# Designing a minibinder for a EutN/CcmL family microcompartment protein

The target is a EutN/CcmL family microcompartment protein from Actinomycetes.

Target sequence: MRLGKVTGQVVSTAKDPSLAGLTLLVVEPLLPGDPNREPFVAADLVGAGRGEVVLCVMGSAAREAAATRGAVVDCAAVAIADSVIDAGDVVYSK

Starting binder: SMLRERLVARMNEVLHGDDYEKSFRELVDFLRENKSRLSESDWVNVVAGMINSGAPEEDYAEVMAIYDQ

Structure prediction before any mutation:
């Protein structure tokens, strides 16, 4: 499970039918403890926009939803966080 | 199910109760004891609920670490 900020999106193409109609998010890892600091791709199950913080599930968990079942995806955004967390301090907004 | 009802009750105490520290520690114990019986959606809802309520990063990161073990 990973937490990240949406920095962009890529619309899937008909070249891979399992991805047809899926929106793919480019996500930047947010937590300091995440061992991988590189941006990653997640299937968008929640309609997240640029600048939103998303919770992502990996591997077989990413393929449990009907929209991603049987798709070639290793990561899916499954919730949007509406709180802002700053390093060293927690900032709440709603 | 009875297990999910108990999870929801513990989450309500964490999110809305009067003693966050006690309720969070009881939630962690419950999650560790019942890890194999909880669904993916249960784990996502716990972590997302904590983030959206403004829980400390160290606390929801602890829950994420239990899920990943």
């Amino acid at each position: 499970m990973r937490l990240g900020k949406v920095t962009g999106q890529v619309v899937s193409t008909a070249k891979d039918p399992s991805l047809a109609g899926l929106t793919l998010l480019v996500v930047e890892p947010l937590l300091p403890g995440d061992p991988n600091r590189e941006p990653f791709v997640a299937a968008d199950l929640v309609g997240a926009g640029r600048g939103e913080v998303v919770l992502c599930v990996m591997g077989s968990a990413a393929r449990e939803a009907a929209a991603t079942r049987g798709a070639v995806v290793d990561c899916a955004a499954v919730a949007i966080a509406d709180s802002v967390i700053d390093a060293g301090d927690v900032v709440y907004s709603k | 199910s009875m297990l999910r009802e108990r999870l929801v009750a513990r989450m309500n105490e964490v999110l809305h109760g009067d003693d966050y520290e006690k309720s969070f520690r009881e939630l962690v114990d419950f999650l560790r004891e019942n890890k194999s019986r909880l669904s993916e959606s249960d784990w996502v809802n716990v972590v997302a609920g904590m983030i959206n309520s403004g829980a400390p990063e160290e606390d929801y990161a602890e829950v994420m670490a239990i899920y990943d073990q």

Every structure and outcome here reflects a computer prediction of the interface, not a laboratory measurement.

## Helix 3 and the start of helix 4

Step 1. What happens with E to K at position 40 and A to E at position 48, both in the binder's helix 3?

Result: The pair scores below the starting design. K40 replaces a like-charge approach to target E64 with a salt bridge, hydrogen bonds to the backbone of A61 and reaches V57. E48, however, puts a charge against nonpolar target A79. That may outweigh the gains, though the two effects cannot be separated.

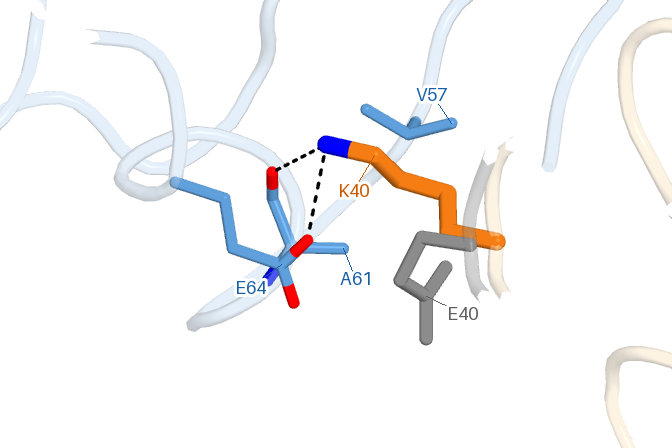
E to K at position 40 near target V57, A61 and E64, with the old side chain gray, the new one orange and target residues blue. Here and below, any dashes link polar atoms that lie close in one sampled model; the text follows the consensus of the predictions, so the two can differ.

Step 2. How does N to K at position 52, also in helix 3, fare?

Result: By the model, this variant is much less likely to bind. N52 rests against target D82 and hydrogen bonds to its backbone. A lysine might seem a natural partner for that aspartate, but no reliable pose emerges. The starting design stays.

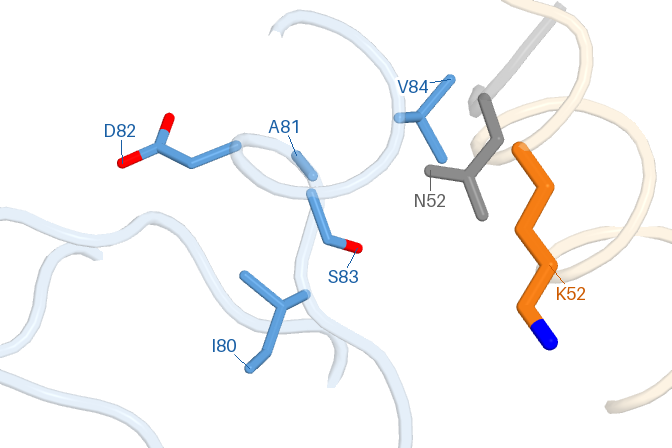
N to K at position 52 near target A81, D82 and S83.

Step 3. What about E to A at position 57, in helix 4?

Result: This is expected to enhance affinity, and it becomes the best design so far. E57 lay against target L31, whereas A57 touches D86 and forms a backbone-to-backbone hydrogen bond with I85. A small, neutral residue plausibly lets the chains approach closely, even though binder E58 now nears the like charge of D86 and binder I51 leaves target L3.

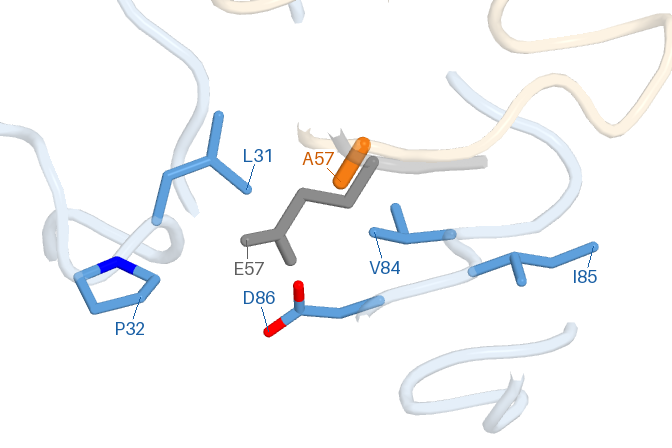
E to A at position 57 near target L31, I85 and D86.

Step 4. With A57 in place, what does N to Y at position 52 do?

Result: It scores far below the best design so far. The asparagine that hydrogen bonds to the backbone of target D82 is gone, and the model finds no convincing placement. A rigid aromatic ring may be hard to fit here.

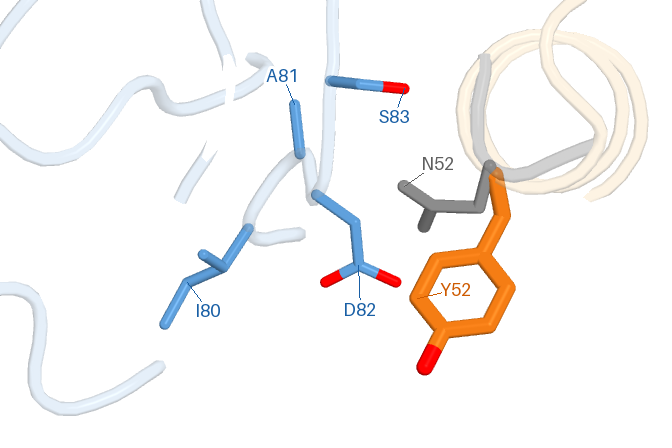
N to Y at position 52, overlaid on the earlier pose, near target A81, D82 and S83.

Step 5. How does Y to W at position 60, in helix 4, compare?

Result: The substitution is expected to hurt. Y60 packs against target L3, while W60 also reaches L31 and V84, and binder E58 moves away from target D86. These changes look favorable, so the contacts do not explain the drop. Y60 stays.

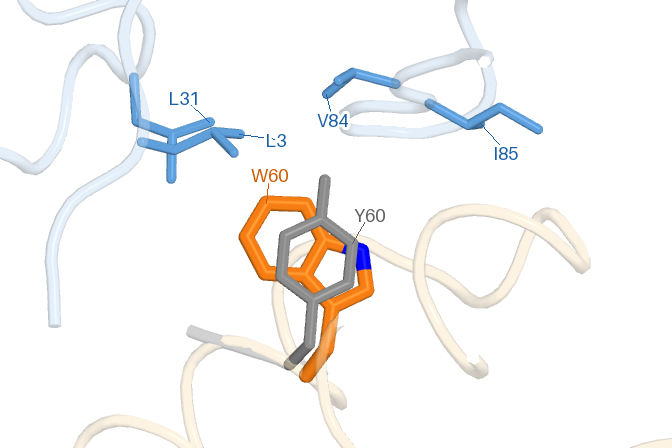
Y to W at position 60 near target L3, L31 and V84.

Step 6. What happens when N to K at position 52 is made in the binder carrying A57?

Result: Binding is now predicted to be more likely, and this becomes the best design so far. The pose shifts: in place of asparagine's bond to target D82, K52 hydrogen bonds to the backbone of V78 and lies against A79. Binder E40 leaves target E64 and bonds to the backbone of M1, binder S41 bonds to E64, and binder V44 moves from V78 to M1. Only A57 distinguishes this variant from step 2, so lysine's value depends on its context.

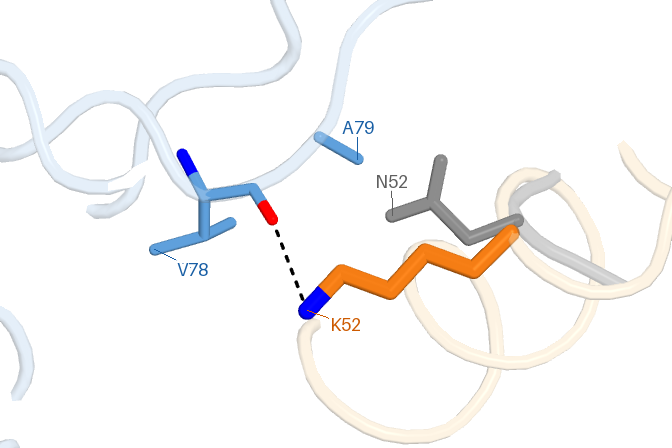
N to K at position 52 near target V78 and A79, with the old binder overlaid on the new pose.

## Helix 3 and the following loop

Step 7. Starting from A57 and K52, what does I to V at position 51 do?

Result: A large reduction in affinity is predicted. In this pose, I51 sits against target L55, A79 and A81. Valine is just one carbon smaller, yet the model cannot place the variant with confidence, suggesting that this nonpolar patch needs isoleucine's reach.

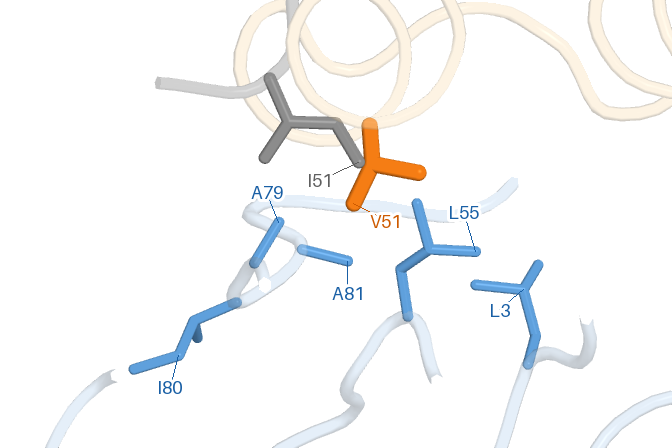
I to V at position 51 near target L55, A79 and A81.

Step 8. What about A to H at position 55, in the loop between helices 3 and 4?

Result: It scores well below the best design so far, with no dependable pose. A55 has no consistent contact with the target, so lost contacts offer no explanation. Histidine might disturb the loop that positions the helices.

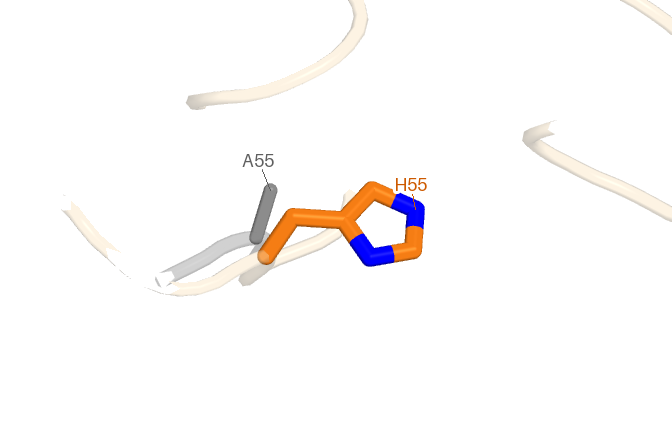
A to H at position 55, with no target residue close enough to be drawn.

Step 9. How does A to M at position 48 fare?

Result: The model considers binding much less likely. A48 only grazes target L55, V78 and A79, while M48 packs against L55, A79 and A81. The pose shifts, bringing binder V44 to target V78 and binder I51 to L3 and V84, but breaking the hydrogen bonds from binder E40 to M1 and binder S41 to E64. Methionine suits the nonpolar patch, so the cost may lie in the rearrangement. A48 stays.

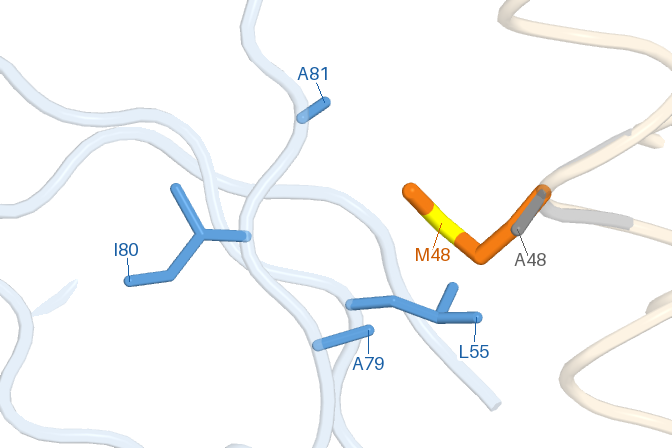
A to M at position 48 near target L55, A79 and A81, with the old binder overlaid on the new pose.

Step 10. What follows from E to M at position 40?

Result: This is expected to hurt considerably. M40 still touches target A61, but its side chain cannot replace glutamate's hydrogen bond to the backbone of M1. The binder shifts, gaining backbone bonds to target I85 and M1 through A57 and D68, while S41 loses target E64 and V44 loses M1 and V57. This end of helix 3 may need a polar anchor.

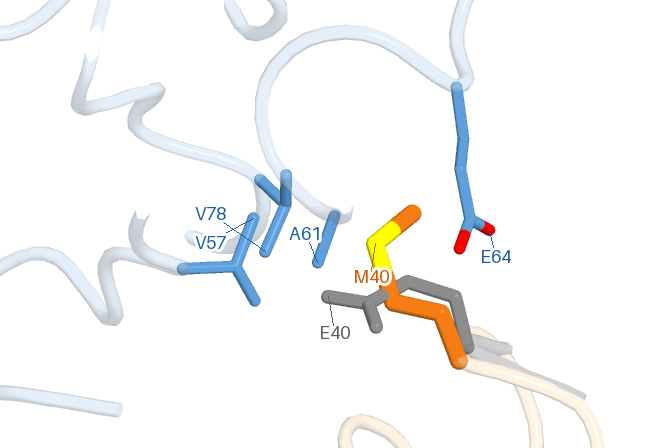
E to M at position 40 near target V57, A61 and E64, with the old binder overlaid on the new pose.

## Along helix 4

Step 11. What does Y to F at position 67 do?

Result: Predicted affinity falls sharply, and no reliable pose remains. Y67 packs against target M1 and hydrogen bonds to its backbone. Phenylalanine keeps the ring and lacks only the hydroxyl, which points to that group as an anchor in this pose.

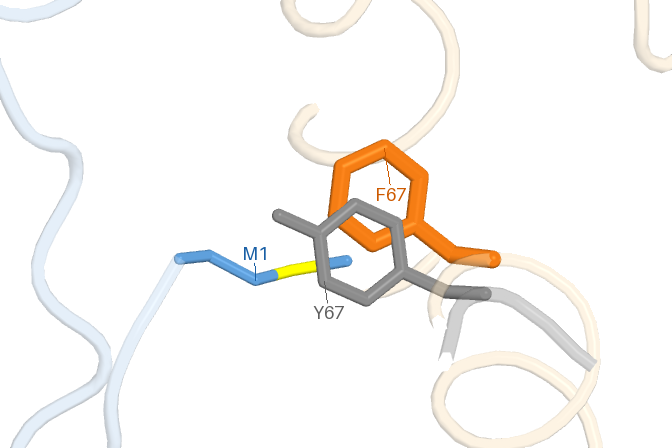
Y to F at position 67 near target M1.

Step 12. How does A to P at position 57 compare?

Result: Proline scores far below alanine. A57 now sits against target S83 and I85, and P57 keeps only I85. Proline also restricts the backbone and lacks an amide hydrogen, which may be awkward where the chains come so close.

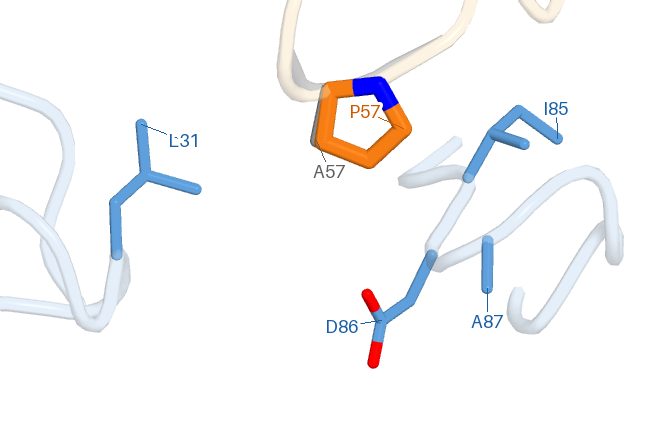
A to P at position 57 near target I85 and D86, with the old binder overlaid on the new pose.

Step 13. What about Y to H at position 60?

Result: This binder is much less likely to bind, according to the model, which finds no settled pose. In the best design so far, Y60 hydrogen bonds to the backbone of target S83. Histidine can form hydrogen bonds too, but may be too short for this one.

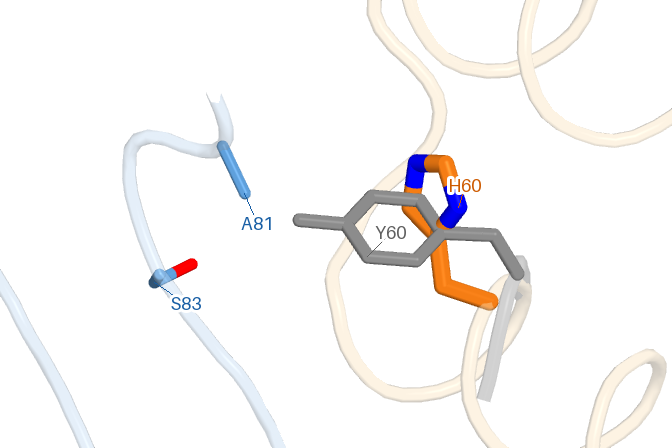
Y to H at position 60, overlaid on the earlier pose, near target A81 and S83.

Step 14. What happens with A to L at position 57?

Result: Leucine is expected to reduce affinity greatly. Alanine's fit against target S83 and I85 gives way to an uncertain placement. Since glutamate and proline also trail alanine, this site seems to favor a small residue with an ordinary backbone.

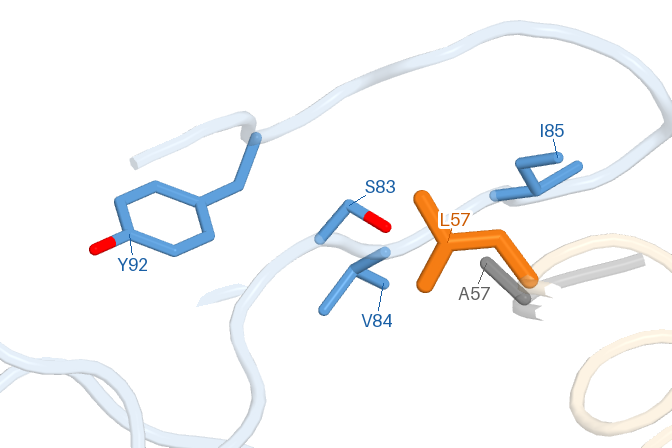
A to L at position 57, overlaid on the earlier pose, near target S83, V84 and I85.

Step 15. How does Y to K at position 60 fare?

Result: It lands far below the best design so far, without a trustworthy pose. Lysine is long enough that it might replace tyrosine's bond to target S83, but it is flexible and charged. The results with W, H and K together suggest that tyrosine's particular shape and hydroxyl matter.

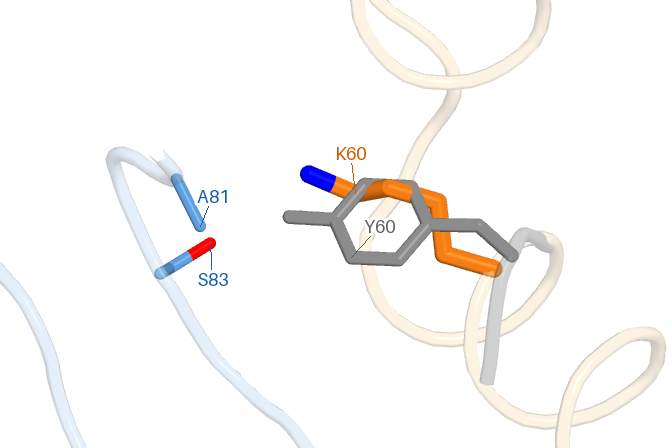
Y to K at position 60, overlaid on the earlier pose, near target A81 and S83.

## The length of helix 3

Step 16. What does K to S at position 52 do?

Result: The substitution is expected to hurt badly. Serine, probably too short, keeps neither lysine's hydrogen bond to target V78 nor its contact with A79. Much of the shift from step 6 reverses: binder E40 returns to the like charge of target E64, and the bonds from E40 to target M1 and from binder S41 to E64 disappear. K52 appears to hold that arrangement in place.

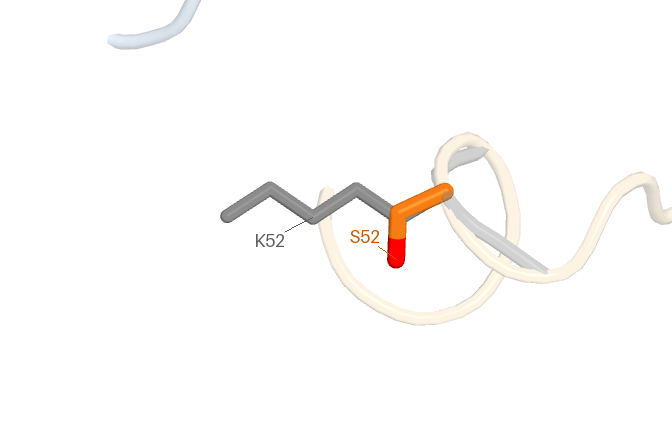
K to S at position 52, with the old binder overlaid on the new pose and no target residue close enough to be drawn.

Step 17. What about W to R at position 43?

Result: The model rates binding far less likely and offers no firm pose. W43 only brushes target M1, so its target contact explains little. The large ring may support the binder's own fold in a way that charged arginine cannot.

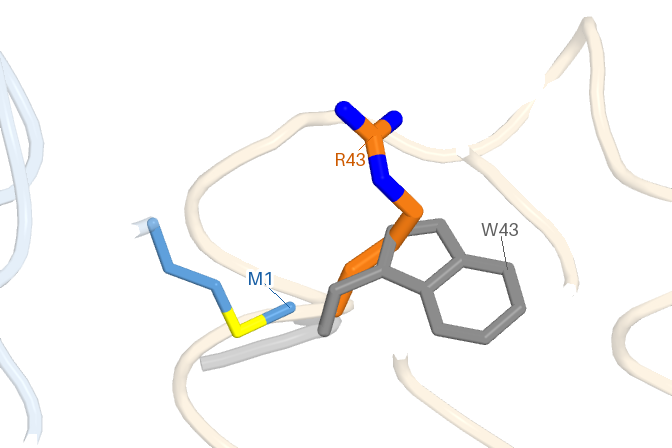
W to R at position 43 near target M1.

Step 18. What happens when E to T at position 40 is combined with A to M at position 48?

Result: The pair scores above the best design so far and is kept. T40 gives up glutamate's contacts with target M1 and A61 and hydrogen bonds to E64, which binder S41 releases. M48 packs against target L55, A79 and A81, as in step 9. The shifted pose brings binder V44 to V78, I51 to L3 and A57 to D86. M48 alone was predicted to hurt, so T40 makes the difference in its presence, perhaps by giving this pose a neutral partner for E64. T40 is not tested alone.

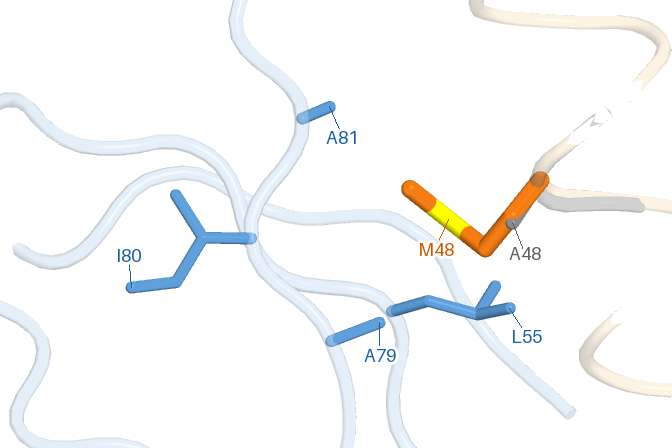
A to M at position 48 near target L55, A79 and A81, with the old binder overlaid on the new pose.

## The whole interface

The best design overall comes from step 18 and carries T40, M48, K52 and A57. It scores far above the starting design, and its interface is predicted with confidence.

Final binder: SMLRERLVARMNEVLHGDDYEKSFRELVDFLRENKSRLSTSDWVNVVMGMIKSGAPAEDYAEVMAIYDQ

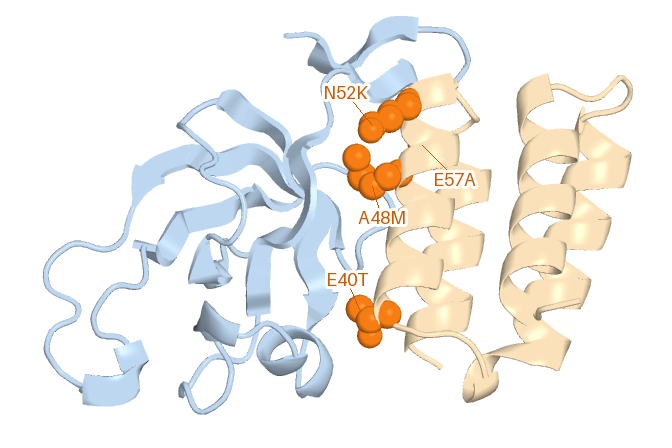
The final complex, with the target pale blue, the binder pale orange and side chains that differ from the start as orange spheres.

The predictions favor a nonpolar face on helix 3. Binder V44 meets target V78, V47 meets M1 and L55, M48 covers L55, A79 and A81, and I51 meets L3. Methionine at 48 is favored only alongside T40, a small, neutral hydrogen-bond partner for target E64. Lysine is preferred at 52 once A57 is present, although it has no steady target contact in the final pose.

On helix 4, the predictions favor alanine at 57 beside target D86, and tyrosines at 60 and 67 against target L31 and M1. Binder M64 packs against target M1, R2 and L31, and binder D68 hydrogen bonds to the backbone of M1, though neither is varied.

The model disfavors shortening I51, putting bulk or proline at 57, replacing either tyrosine, methionine at 40, tyrosine or serine at 52, histidine at 55 and arginine at 43. Because the binder shifts readily on this surface, it also favors substitutions that suit one another over those that merely add contacts.